# Designing a minibinder against CheW

The target is chemotaxis protein CheW from Alphaproteobacteria.

Target sequence: MNTDSEQVFNEYVTAMVGGQLFGLPIRRVQDVFLPDRLTKVPLASPEIGGLINLRGRIVTLVDLAYRLGLSRRSETSMAIGVELAGESYGLLIDSVGEVMNLDAAALERNPINLDPRLAAVSSGIYRLEEQLLLVLDVDRVLAIDTSAAAA

Starting binder sequence: DEEDEEAERKFRILYNMFLTELEILKEQVGDEDDEELNEEKIFEALKQADDFSEIRKLMIKVAKKMIEEFEKYGEKLGDEGKQAKEKLKKLQ

Folding the sequences together gives this model.
């Protein structure tokens, strides 16, 4: 009746950061927004882009390009809202892409030569027609400050 | 229930993606000190344009996914989903 094999698909919100395409599992995404009225946090780690009040919640903005050693490509930042351990974060990105539905069987391990900073937050890749999509591990992205501090 | 909350969250994400790209497009179209452009004026321009821009292409893809989610989960979606569908209908 159906096909002879059952395919499993994963949904991703895609985003560009510093010329690199990332995919965030849609189940980890809480919101997409344009940050405004940003409050700078003196003495915060450099990757902390500031705080905003988003509909009554305090959201910590994380400069993803800075954290990953990438260069920003847009003057206007967008943010993808994520949550970890009850805390709200906004990942600053250059632009949001589309929602992609990708075959789980096509997910590959990180290439051996992937930049170590990207490899630390990538849980795998998809080979698209024109570029690689790196699947972002939200937990690892939000934990990078702790790892860097320990070094 | 959990499935209802998941459907509403996904639609809200799509809706917010659409709104953020629309805001960016508004700034590009009305780039001077002009009065703020509304969504209807921008969508009329999109309907008449023959050129391709990456922002417009993305908005069309997101709008199609929003319609698909509404058709799939219609009564489970909140007021934002209903408003989005009505806006898309107005522009057709």
């Amino acid at each position: 009746m159906n096909t002879d094999s059952e395919q499993v698909f994963n949904e991703y919100v895609t985003a560009m950061v510093g010329g690199q395409l990332f995919g965030l599992p849609i189940r980890r995404v809480q919101d997409v927004f344009l940050p405004d009225r940003l409050t700078k946090v003196p003495l915060a780690s450099p990757e902390i882009g500031g705080l905003i009040n988003l509909r009554g919640r305090i959201v910590t903005l994380v400069d993803l390009a800075y954290r990953l050693g990438l260069s920003r490509r847009s003057e206007t930042s967008m943010a993808i809202g994520v949550e970890l351990a009850g805390e709200s974060y906004g990942l600053l990105i250059d632009s949001v892409g589309e929602v992609m539905n990708l075959d789980a069987a096509a997910l590959e391990r990180n290439p051996i030569n992937l930049d170590p900073r990207l490899a630390a937050v990538s849980s795998g890749i998809y080979r698209l027609e024109e570029q690689l999509l790196l699947v972002l591990d939200v937990d690892r992205v939000l934990a990078i400050d702790t790892s860097a501090a320990a070094a | 229930d959990e499935e209802d909350e998941e459907a509403e969250r996904k639609f809200r994400i799509l809706y917010n993606m659409f709104l953020t790209e629309l805001e960016i497009l508004k700034e590009q179209v009305g780039d001077e000190d002009d009065e703020e452009l509304n969504e209807e004026k921008i969508f009329e321009a999109l309907k008449q344009a023959d050129d391709f821009s990456e922002i417009r292409k993305l908005m069309i893809k997101v709008a199609k996914k929003m319609i698909e989610e509404f058709e799939k989960y219609g009564e489970k979606l909140g007021d934002e989903g209903k408003q989005a569908k009505e806006k898309l209908k107005k522009l057709q």

Every structure and outcome here comes from computational prediction, and no binding was measured.

## The charged rim and the start of helix 1

Binder K65, in helix 3, only grazes target V99. What happens with K to D at position 65?

Result: A large predicted gain, and this design becomes the parent. D65 still only grazes V99, but binder E23 and E27 form salt bridges with target R37, and binder E69 no longer sits near the like-charged target E11. The benefit may therefore come from a shift in how the binder sits.

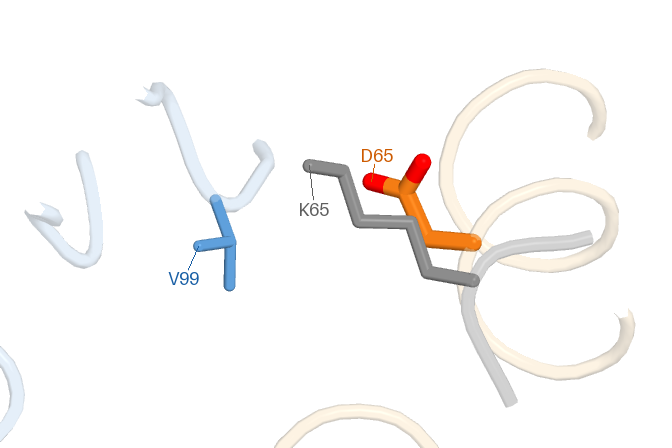
K to D at binder position 65 beside target V99, with the old side chain gray, the new one orange and target residues blue. Here and below, any dashes link polar atoms that lie close in one sampled model; only those that persist from model to model count as bonds in the text.

Binder K10, in helix 1, rests against target I26 and forms a salt bridge with target E11. How does K to R at position 10 fare?

Result: Computed binding goes down sharply, and the model cannot place the binder reliably. Arginine keeps the positive charge, so its broader, flatter tip may be a poor fit here.

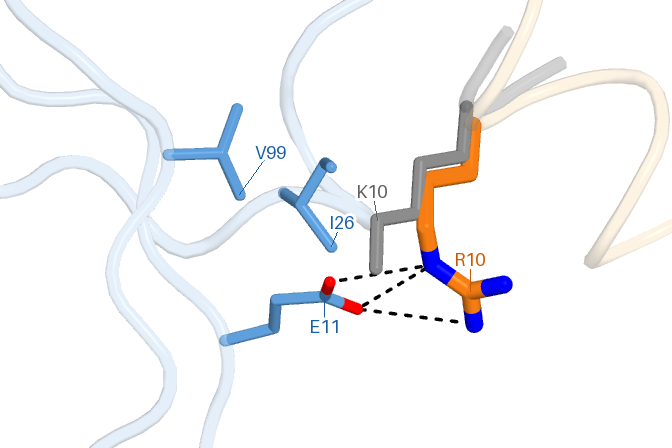
K to R at binder position 10, with target E11, I26 and V99.

Binder R9 lies against target R27 and hydrogen-bonds to the backbone of target I26, R27 and V29. Binder I55, in helix 3, has no steady target contact. What follows from R to H at position 9 with I to V at position 55?

Result: The pair is predicted to stabilize the complex and is carried into the new parent. H9 keeps the backbone bonds to I26 and V29 and leans on I26, while V55 stays clear. Binder I13 gains contact with target Q30, though binder M17 and T20 lose target V13 and F33, respectively. Removing a positive charge beside R27 may help, but neither edit is tested alone.

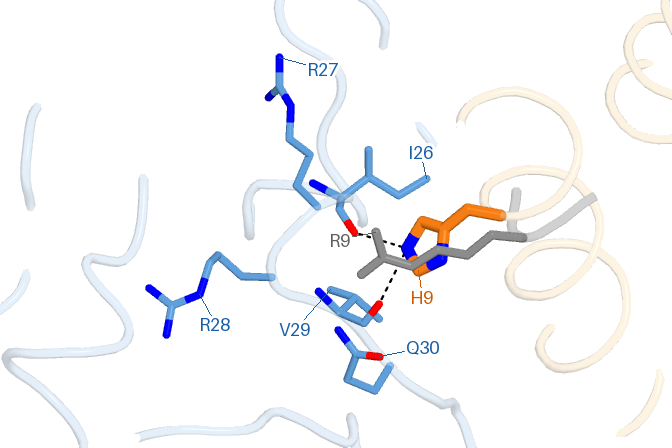
R to H at binder position 9, with target I26, R27, R28, V29 and Q30.

## The middle and end of helix 1

Binder N16 hydrogen-bonds to target D31, binder E23 brushes target L34, and binder I24 sits against target L34 and M78. Binder E54 makes no lasting contact. What comes of combining N to A at position 16, E to Q at position 23, I to A at position 24 and E to K at position 54?

Result: Predicted affinity falls steeply. A16 loses the hydrogen bond and A24 loses M78, while Q23 settles against L34 and K54 stays out of contact. Both alanines remove plausible supports, but this design cannot apportion the blame.

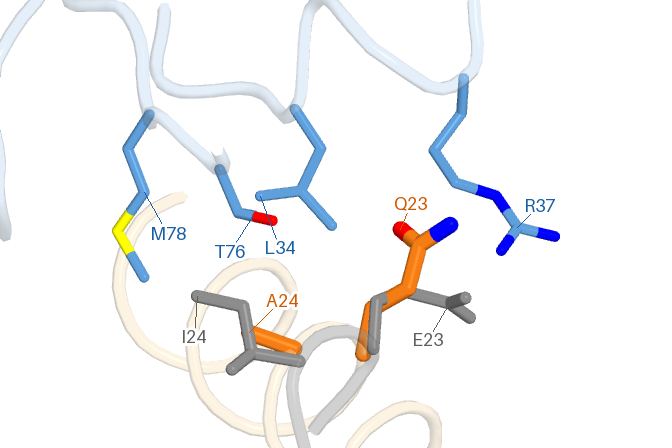
I to A at binder position 24 and E to Q at position 23, with target L34, R37, T76 and M78.

Binder I24 covers target L34 and M78, whereas binder A84, in helix 4, has no steady target contact. What about I to S at position 24 with A to I at position 84?

Result: A large predicted loss. S24 hardly reaches either partner, and I84 makes no contact. A small polar side chain probably covers this hydrophobic patch poorly, although I84 could also disturb the binder's fold.

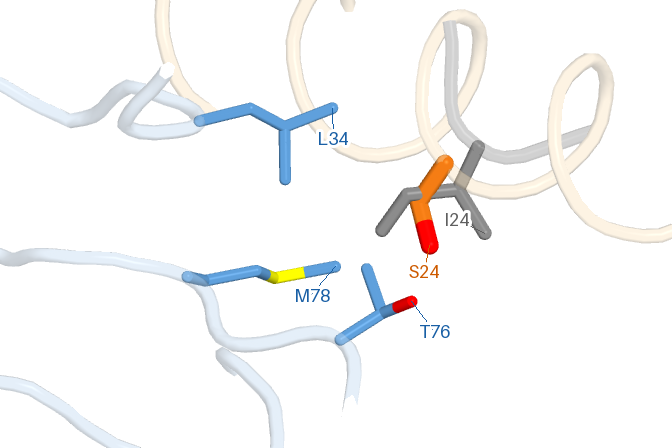
I to S at binder position 24, with target L34, T76 and M78.

Binder E23 has only glancing contact with target L34. What does E to Q at position 23 do alone?

Result: It is expected to hurt considerably, even though Q23 lies more closely against L34. The contacts do not explain this outcome.

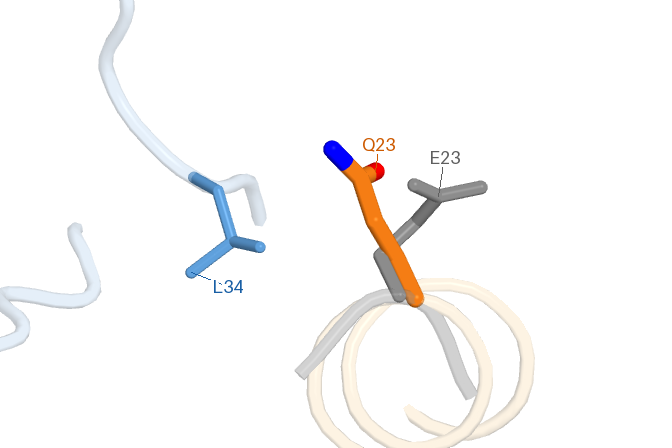
E to Q at binder position 23, with target L34.

## The strand face and its surroundings

Binder H9 bonds to the backbone of target I26 and V29, and binder L58, in helix 3, rests on the target strand at G97 and E98. How do H to Y at position 9 and L to F at position 58 fare together?

Result: They are predicted to destabilize the complex strongly. F58 keeps the same partners, but Y9 loses the backbone bonds and only skims target R27 and V29. Those lost bonds are a likely cause, though the larger F58 may contribute.

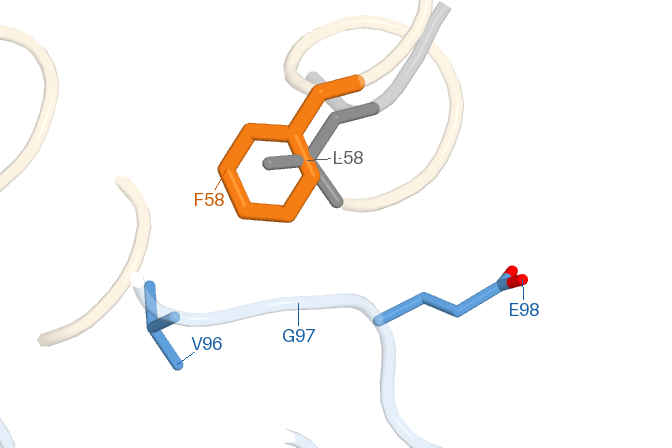
L to F at binder position 58, with target V96, G97 and E98.

In the parent, binder H9 holds the target backbone, L14 meets target V99, E23 grazes target L34, and L58 covers target G97 and E98. What happens with H to Y at position 9, L to M at position 14, E to M at position 23 and L to R at position 58?

Result: Computed binding goes down a long way, and no dependable arrangement of the complex emerges. Tyrosine at position 9 is again a suspect, but any of the edits could be responsible.

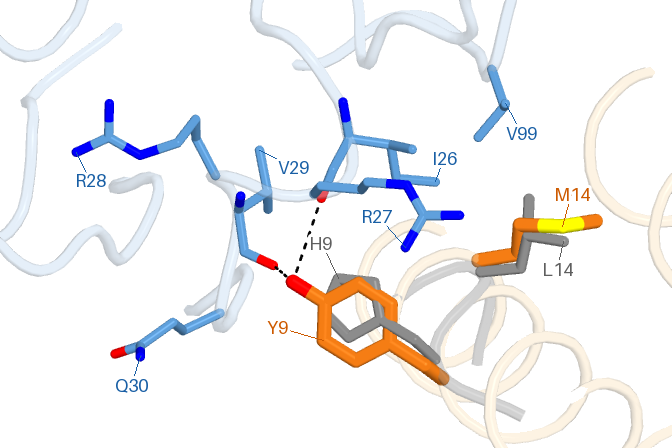
H to Y at binder position 9 and L to M at position 14, with target I26, R27, R28, V29, Q30 and V99.

Binder N16 hydrogen-bonds to target D31. What is the effect of N to A at position 16 alone?

Result: Predicted affinity falls sharply. A16 makes only faint contact with target D31 and V32, and binder T20 picks up target F33. Alanine's side chain cannot donate a hydrogen bond, which suggests that the bond to D31 matters.

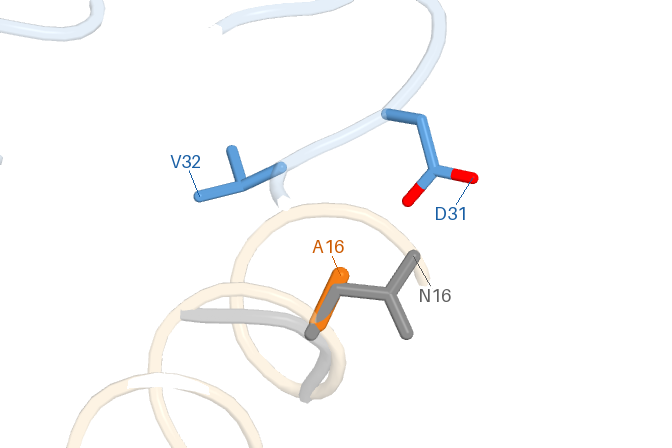
N to A at binder position 16, with target D31 and V32.

The binder has its own D31, in a loop with no steady target contact. What does D to K at position 31 do?

Result: The edit is expected to hurt greatly. K31 does not engage the target either, so direct contacts offer no explanation. The charge reversal might alter the loop or the binder's longer-range electrostatics.

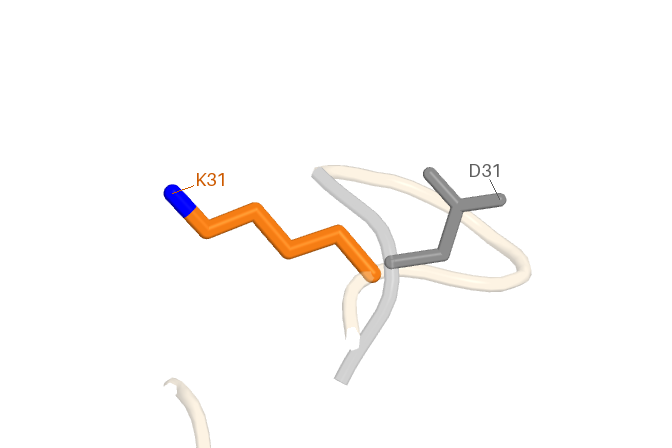
D to K at binder position 31, with no target residue close enough to draw.

Binder I13 touches target V29 and Q30, and binder M17 nestles among target V32, V96, E98 and V99. Binder T20 bonds to the backbone of target V32 and meets L34 and M78, while binder L58 covers target G97 and E98. What follows from I to L at position 13, M to L at position 17, T to H at position 20 and L to R at position 58?

Result: The predicted loss is large, and the binder's placement becomes uncertain. Leucine preserves hydrophobicity at positions 13 and 17 but changes shape, while H20 and R58 add bulk. Together they may spoil a close fit.

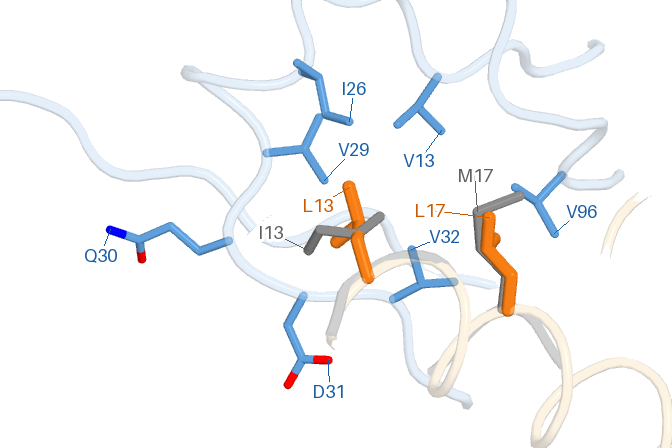
I to L at binder position 13 and M to L at position 17, with target V13, I26, V29, Q30, D31, V32 and V96.

Binder K10 pairs with target E11 and touches I26, and binder L58 sits beside target G97 and E98. What about K to F at position 10 with L to E at position 58?

Result: These edits are predicted to destabilize the complex severely, leaving no trustworthy model of it. Phenylalanine cannot form the salt bridge, and E58 would put a negative charge near target E98. Either could account for the outcome.

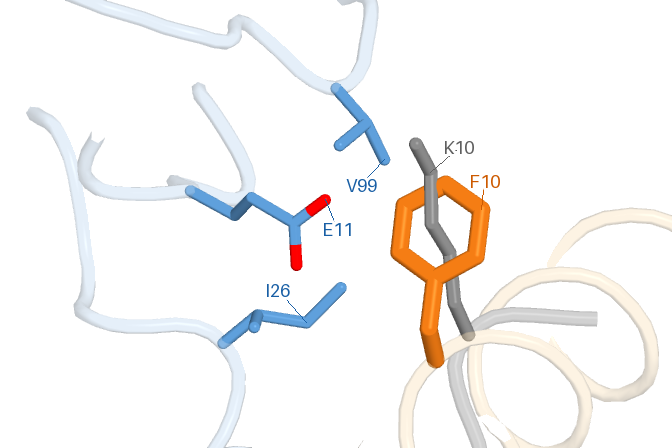
K to F at binder position 10, with target E11, I26 and V99.

## Interface helices and the binder's framework

Binder K76, in helix 3, has no lasting contact with the target. How does K to P at position 76 fare?

Result: Computed binding is essentially unchanged, and the parent is kept. P76 also stays clear of the target. Proline often disrupts helices, but this spot may tolerate it because it lies away from the interface.

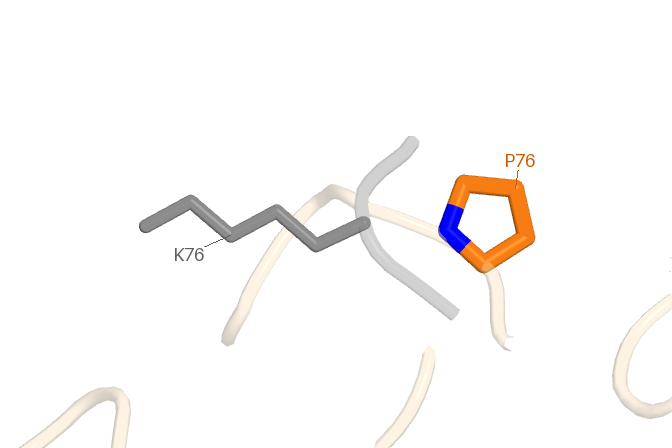
K to P at binder position 76, with the old binder laid onto the new pose and no target residue close enough to draw.

Binder K10 and K61 form salt bridges with target E11 and E98, respectively. Binder N16 bonds to target D31, and binder M17 sits among target V32, V96, E98 and V99. What comes of K to S at position 10, N to L at position 16, M to V at position 17 and K to Y at position 61?

Result: Predicted affinity falls far below the parent's, and the model finds no convincing way to seat the binder. The edits remove charge partners and a hydrogen-bond donor while shortening a central side chain, so several supports probably go at once.

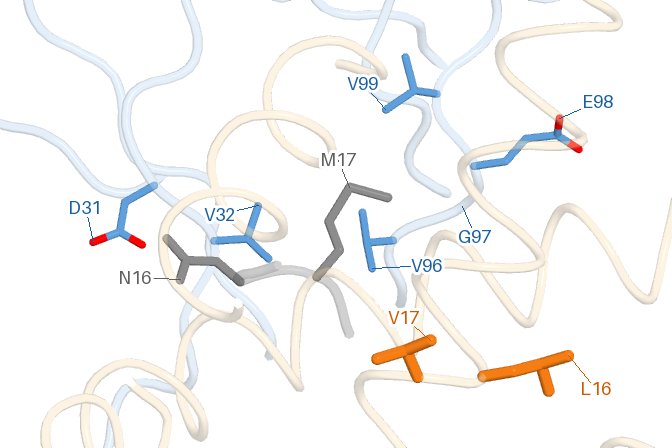
M to V at binder position 17 and N to L at position 16, with the variant laid onto the parent's pose and target D31, V32, V96, G97, E98 and V99 drawn.

Binder E23 brushes target L34, while binder L25, I42 and V62, in helices 1, 2 and 3, make no steady target contact. What happens with E to Q at position 23, L to A at position 25, I to T at position 42 and V to I at position 62?

Result: Computed binding goes up, and these edits are all carried forward. Q23 lies against L34, and the others remain out of contact. Q23 alone gave a large predicted loss, so its companions may adjust the binder's internal packing, but none can be credited individually.

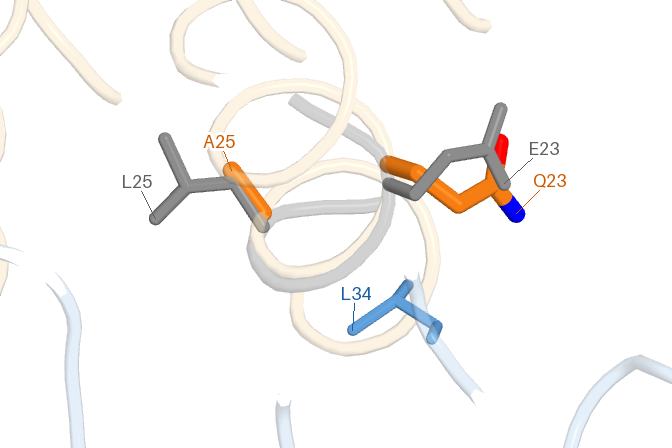
E to Q at binder position 23 and L to A at position 25, with target L34.

## What CheW wants from a binder

That last design is the best overall, with a confidently modelled interface and a large predicted gain over the start. It carries H9, Q23, A25, T42, V55, I62 and D65.

Final binder sequence: DEEDEEAEHKFRILYNMFLTELQIAKEQVGDEDDEELNEEKTFEALKQADDFSEVRKLMIKIAKDMIEEFEKYGEKLGDEGKQAKEKLKKLQ

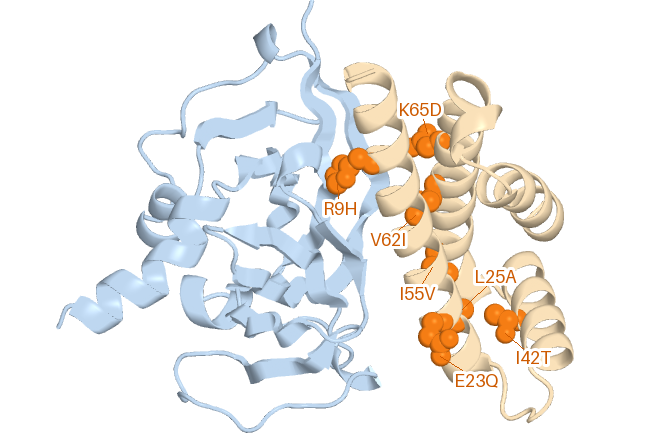
The final complex, with the target pale blue, the binder pale orange and side chains that differ from the start as orange spheres.

The predictions favor a hydrophobic stripe along binder helix 1: I13 against target V29, L14 against V99, M17 among V32, V96 and V99, and I24 over L34 and M78. The compact binder T20 meets target V32 and L34, and L58 from helix 3 covers target G97 and E98. These positions were edited only in combinations, so their individual preferences remain inferences.

Around that stripe, the models favor well-matched polar partners. Binder K10 pairs with target E11, K61 with E98 and E27 with R37, while N16 hydrogen-bonds to D31 and H9 to the backbone of I26 and V29. Among single edits, the evidence supports lysine over arginine at position 10, asparagine over alanine at 16, and aspartate over lysine at 65 and in the loop at 31.

The predictions argue against glutamine at binder position 23 without its accompanying edits. Less directly, they also disfavor small side chains at 24, tyrosine at 9, and replacing the leucine at 58 with an aromatic or charged residue.